Mutating a nanobody against a DUF4873 protein

The target is the DUF4873 domain-containing protein of Yinghuangia seranimata: MENYAGTATILAGGTSYPCTAELVAAEFGAGGTAEWGGRLSVEDPDTAWAVTDAADPHVRLDGGEGPFTVAEVEGDTVLRIVGAGPVPWRT

The starting nanobody, numbered sequentially along its chain, is: QVQLVESGGGLVQAGGSLRLSCAASGFTFRFFNMYWYRQAPGKEREWVAAIRADGSSPEYADSVKGRFTISRDNAKNTVYLQMNSLKPEDTAVYYCYVFNWGEYWGQGTQVTVSA

Here is the predicted structure of the unmutated complex.
Amino acid sequence: MENYAGTATILAGGTSYPCTAELVAAEFGAGGTAEWGGRLSVEDPDTAWAVTDAADPHVRLDGGEGPFTVAEVEGDTVLRIVGAGPVPWRT
Amino acid sequence: QVQLVESGGGLVQAGGSLRLSCAASGFTFRFFNMYWYRQAPGKEREWVAAIRADGSSPEYADSVKGRFTISRDNAKNTVYLQMNSLKPEDTAVYYCYVFNWGEYWGQGTQVTVSA
Repeated sequence: MENYAGTATILAGGTSYPCTAELVAAEFGAGGTAEWGGRLSVEDPDTAWAVTDAADPHVRLDGGEGPFTVAEVEGDTVLRIVGAGPVPWRT
Repeated sequence: QVQLVESGGGLVQAGGSLRLSCAASGFTFRFFNMYWYRQAPGKEREWVAAIRADGSSPEYADSVKGRFTISRDNAKNTVYLQMNSLKPEDTAVYYCYVFNWGEYWGQGTQVTVSA
């Protein structure tokens, strides 16, 4: 599997939040569906809540940007995310 | 622990139908796309069908389009594969698959289609 680890920015509700990303991407299956996701670590619980409450959050990386859904929150500051669309560090 | 358990395989004559089920546990099923793959003896595992987390946009390999239907029931944490007009070349072990921040496979269910 392909990985991304590094600093990133969450775009949510018109606000930018710094984060650390630890993301993985599956090999593409037939049918064109990309699978990527992992952990976004934010600085405090209020930021995690704001991102979870946002309608259309995106994560911005060095190589691109992609939308995601928050599936779980670990330890108040770690967002477990499911990405949508193309793998953002491949663009 | 992510677990996927397939069922519904068996022996069927060509032209017949089977319905496979995959019971999922250990993760929040409604957030993840689900896939069916198959592997015939001596061949590589091949993609068969996919369905998005919300049940939208089912997709199929060309070899099964029009004959197979993928669906899901998020209340039951289950994904299904309805297989109609079965052919001997559909004989394989059928696997349920999910990407849940790692790749997870079920143990598979054998489907055998006799001429």

All structures and binding effects here are predicted by computation, and none is a laboratory measurement.

In the binder's CDR1, F32 rests against target V82. Does F32L undermine what the starting design, our first incumbent, does well? Yes, predicted binding falls sharply. No reliable pose emerges, so the reason is uncertain, but leucine may be too small to replace the flat ring.

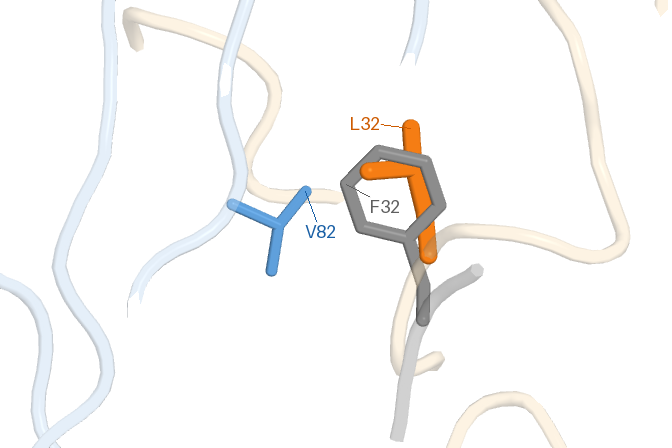
F32L beside target V82, with the old side chain gray, the new one orange and the target blue. Each close-up shows one of several predicted models, with close polar atoms joined by dashes; the text counts only contacts that most of the models share.

Consider N33F, also in CDR1, where the asparagine hydrogen-bonds to target E35 and lies against it. Does this raise, lower or preserve predicted binding? It lowers it greatly, and the complex cannot be modelled with confidence. Phenylalanine cannot donate that hydrogen bond and probably crowds the carboxylate.

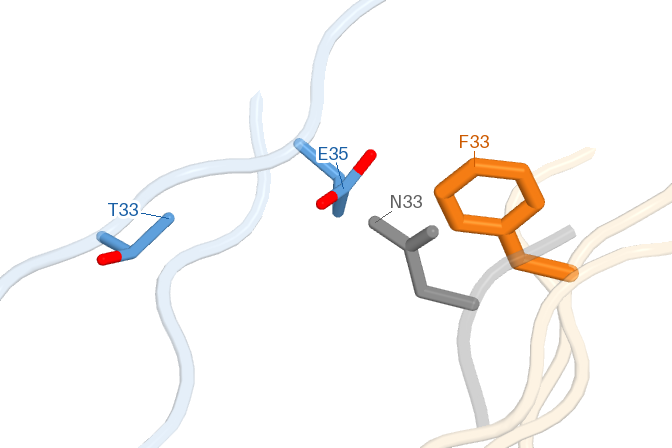
N33F with target T33 and E35.

At the base of CDR3, Y97 only grazes target A26. Is predicted binding worse or better with Y97M? Better, and this design becomes the incumbent. M97 packs against target F28, as binder F99 and E103 now do too. Binder W47 reaches target G29, while F99 loses target W36. Flexible methionine seems to let the F28 ring settle among the binder's side chains.

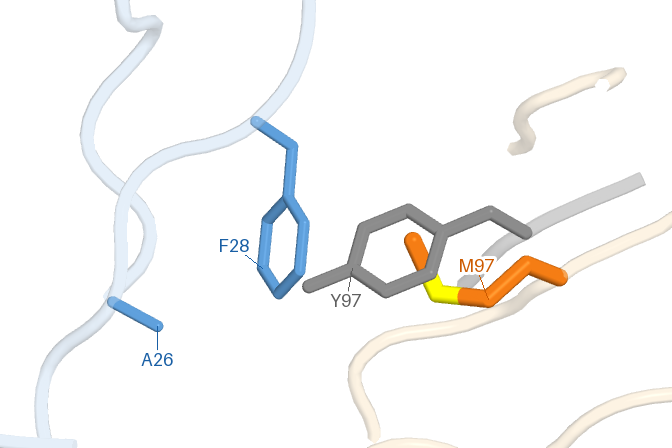
Y97M with target A26 and F28.

Y35, in CDR1, touches target F28 and E35 and hydrogen-bonds to the latter. What is Y35P likely to do to binding? Likely diminish it severely. The model finds no convincing pose. Proline offers no hydrogen bond donor and may also distort the binder's strand.

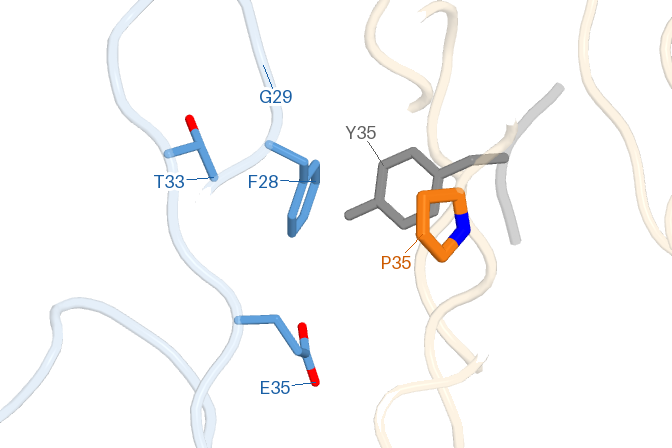
Y35P with target F28, G29, T33 and E35.

Does Y35R, replacing the same ring against target F28 and E35, undermine the incumbent? Yes, predicted binding is far weaker. Arginine forms a salt bridge with target E35, hydrogen-bonds to the backbone of target E27 and still touches F28. However, F28 leaves binder M97, F99 and E103 for N33, A50 and R52. The new polar bonds apparently cannot repay the loss of that packing.

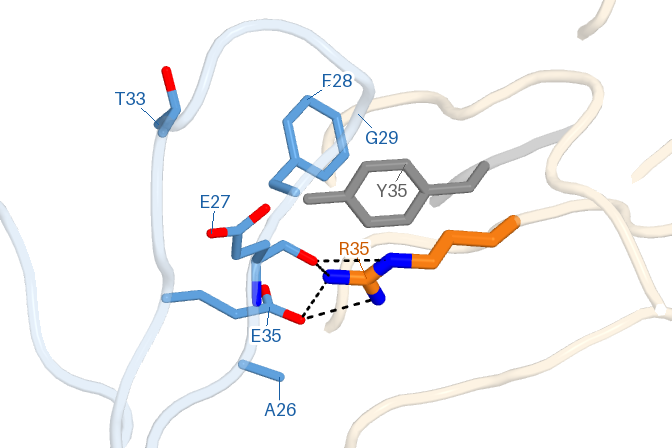
Y35R with target E27, F28 and E35.

Consider F99Y in CDR3, where the phenylalanine lies across target V24, A25, A26, F28 and E35. Does it raise, lower or preserve modelled binding? It lowers it steeply, leaving no trustworthy pose. Tyrosine adds only a hydroxyl, which suggests that this snug, largely nonpolar site has no room or partner for one.

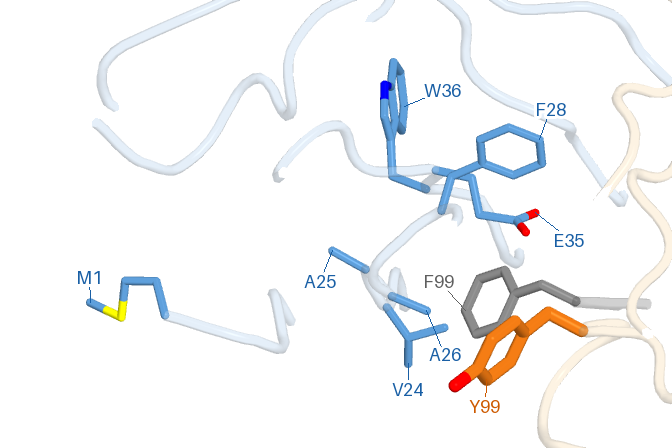
F99Y with target V24, A25, A26, F28 and E35.

W101, in CDR3, covers target G37, G38, A71, R80 and I81 and hydrogen-bonds to the I81 backbone. Is predicted binding worse or better with W101G? Worse. Glycine merely brushes target V24 and G37. Elsewhere, binder T28 gains a hydrogen bond to the backbone of target A71, F32 reaches A71 and F99 regains target W36. These gains seem insufficient when nothing replaces the ring's interactions.

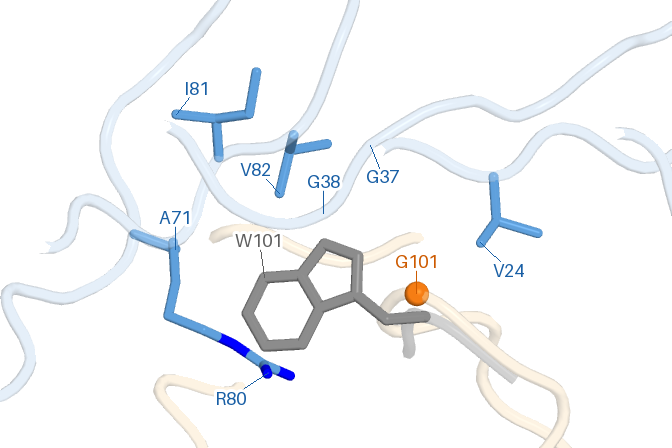
W101G with target G37, G38, A71, R80 and I81.

What is W101E likely to do to binding, given the same tryptophan contacts from target G37 to I81? Likely enhance it, and the mutation is kept. Glutamate lies against target G38 and R39 and forms salt bridges with R39 and R80, while binder F32 picks up target A71. Pairing with two arginines appears to be worth more than covering the patch with a large ring.

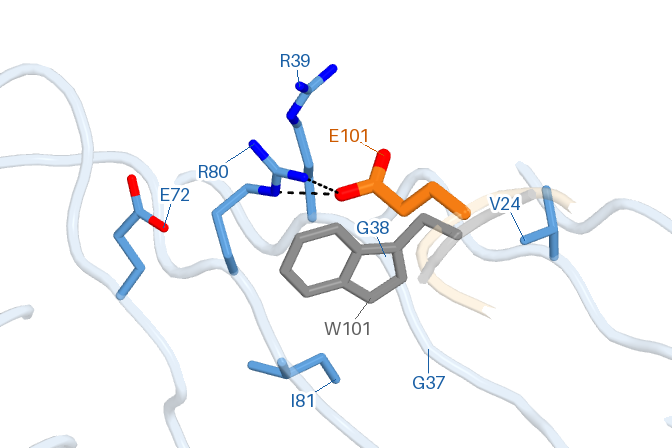
W101E with target G38, R39 and R80.

Does Y35H undermine the incumbent, whose tyrosine still packs against target F28 and E35 and hydrogen-bonds to E35? No, it builds on it, improving predicted binding, and is carried forward. Histidine keeps both the F28 contact and the hydrogen bond. The contacts alone do not explain the gain, though a smaller polar ring may fit more comfortably between these partners.

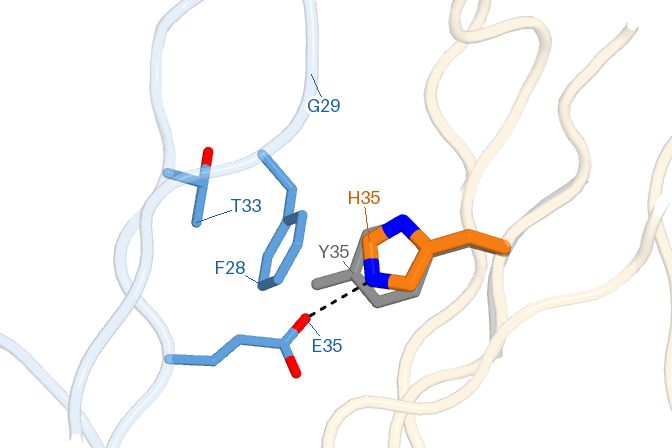
Y35H with target F28 and E35.

Consider the reversal E101W, replacing the glutamate that touches target G38 and pairs with R39 and R80. Does it raise, lower or preserve computed binding? It lowers it, so glutamate stays. Tryptophan recovers its earlier packing and its bond to the backbone of target I81, but both salt bridges vanish. This step supports the inference that charge matters more than bulk here.

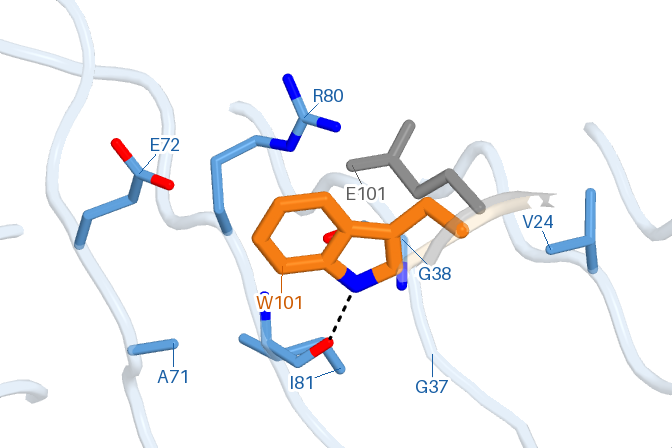
E101W with target G37, G38, A71, R80 and I81.

Binder F32 now sits against both target A71 and V82. Is predicted binding worse or better with F32V? Much worse, with no dependable pose to inspect. As with leucine, a smaller aliphatic side chain probably fails to cover this hydrophobic patch.

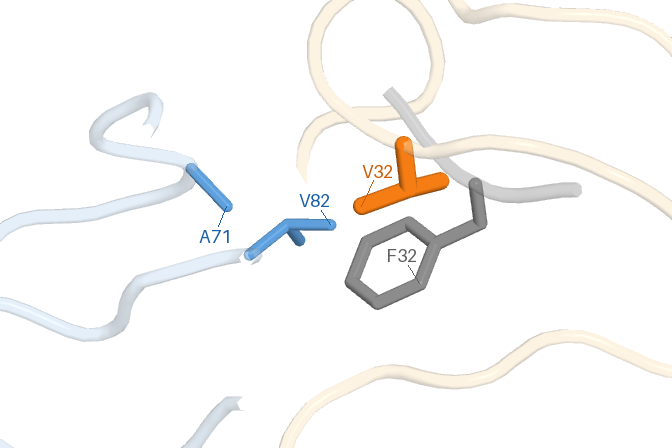
F32V with target A71 and V82.

In CDR3, E103 leans on target F28. What is E103I likely to do to binding? Likely enhance it, giving a new incumbent. Isoleucine touches the same residue, so the benefit presumably lies in the chemistry: a hydrocarbon suits the phenyl ring better than a carboxylate, which is costly to shield from water.

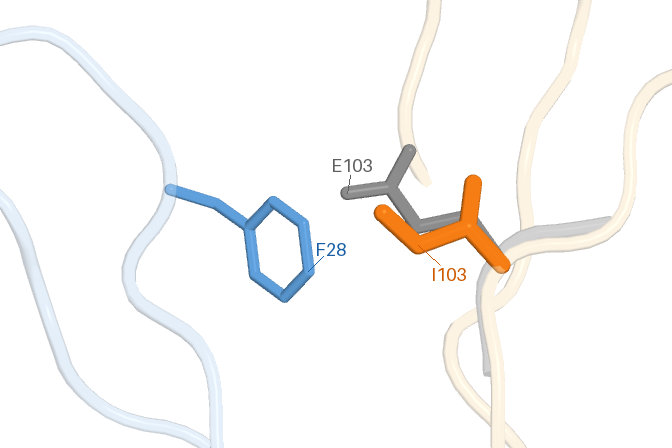
E103I with target F28.

F31, in CDR1, packs against target T69 and A71. Does F31W undermine the incumbent? Yes, predicted binding drops a long way. Tryptophan keeps both contacts and adds target V70, and binder E59 gains a hydrogen bond to target T33. But binder T28 loses its bond to the A71 backbone. The larger ring may nudge the loop out of position despite touching more of the target.

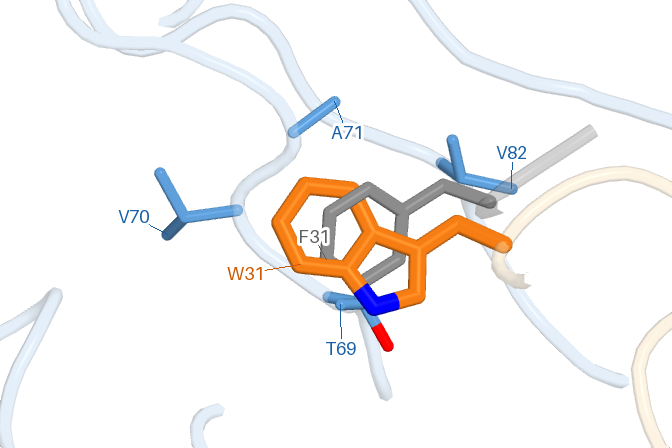
F31W with target T69, V70 and A71.

Consider F99Y on the present incumbent, where F99 touches target M1 as well as V24, A25, A26, F28 and E35. Does it raise, lower or preserve predicted binding? It again lowers it greatly, and no credible pose results. The mutations adopted in between do not seem to have made the hydroxyl any more welcome.

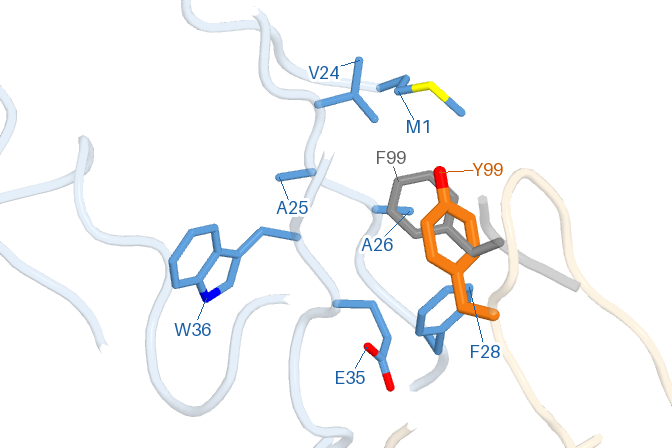
F99Y with target M1, V24, A25, A26, F28 and E35.

Is modelled binding worse or better with F99W, replacing that same phenylalanine and its contacts? Far worse. Tryptophan trades target M1 for W36, and binder E59 hydrogen-bonds to target T33. Meanwhile binder T28 loses its bond to target A71, W47 loses target A30, and E101 no longer packs against target R39. Such scattered changes suggest that the extra bulk shifts the whole binder.

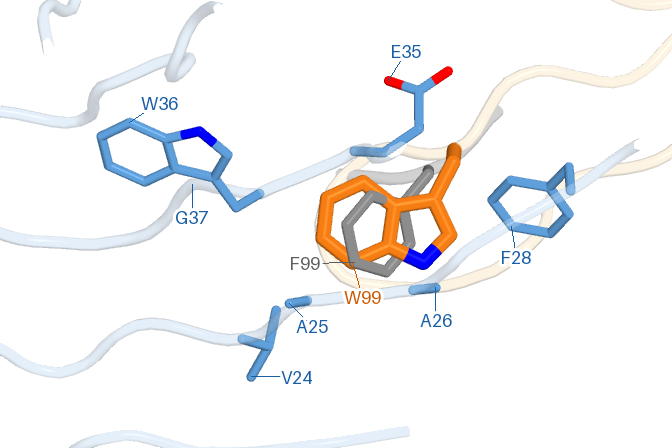
F99W with target V24, A25, A26, F28, E35 and W36.

What is F32W likely to do to binding, where phenylalanine covers target A71 and V82? Likely diminish it, though less drastically than leucine or valine did. Tryptophan holds both contacts, but the hydrogen bond from binder T28 to the backbone of target A71 is lost. An aromatic ring seems to suit the patch, with this one probably too large.

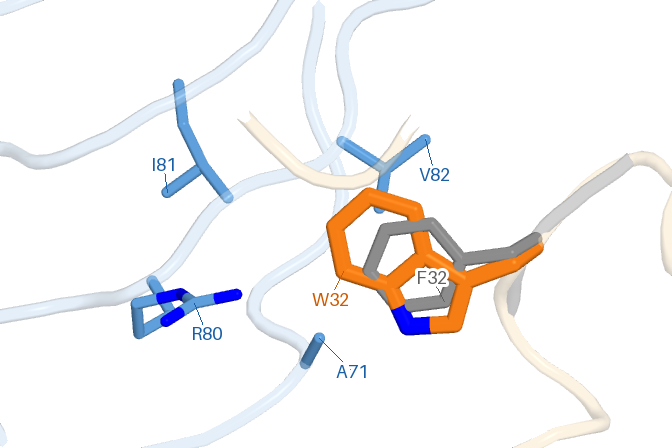
F32W with target A71 and V82.

The best design carries Y35H+Y97M+W101E+E103I. It has a confidently modelled interface and is predicted to bind far better than the start: QVQLVESGGGLVQAGGSLRLSCAASGFTFRFFNMHWYRQAPGKEREWVAAIRADGSSPEYADSVKGRFTISRDNAKNTVYLQMNSLKPEDTAVYYCMVFNEGIYWGQGTQVTVSA

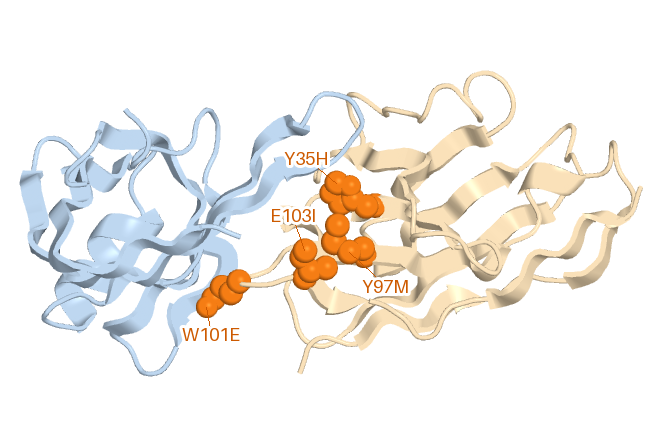
The whole final complex, with the target pale blue, the binder pale orange and the mutated side chains as orange spheres.

What does this target want from a binder? The predictions favor nonpolar packing around target F28, supplied by binder M97, F99 and I103. For target E35 they favor compact hydrogen bond donors, binder N33 and H35, with the histidine also touching F28. For target R39 and R80 they favor glutamate at binder position 101. Binder T28, W47 and N100 add support at target A71, G29 and A30, and R80 respectively, although no step mutates them.

Phenylalanine is favored over every replacement tried at binder position 99, across target V24 to A26, and at positions 31 and 32, over target T69, A71 and V82. The predictions argue against enlarging any of these three rings, shrinking the one at 32 or adding a hydroxyl at 99. They also disfavor phenylalanine at binder position 33, proline or arginine at 35, and giving up the negative charge at 101.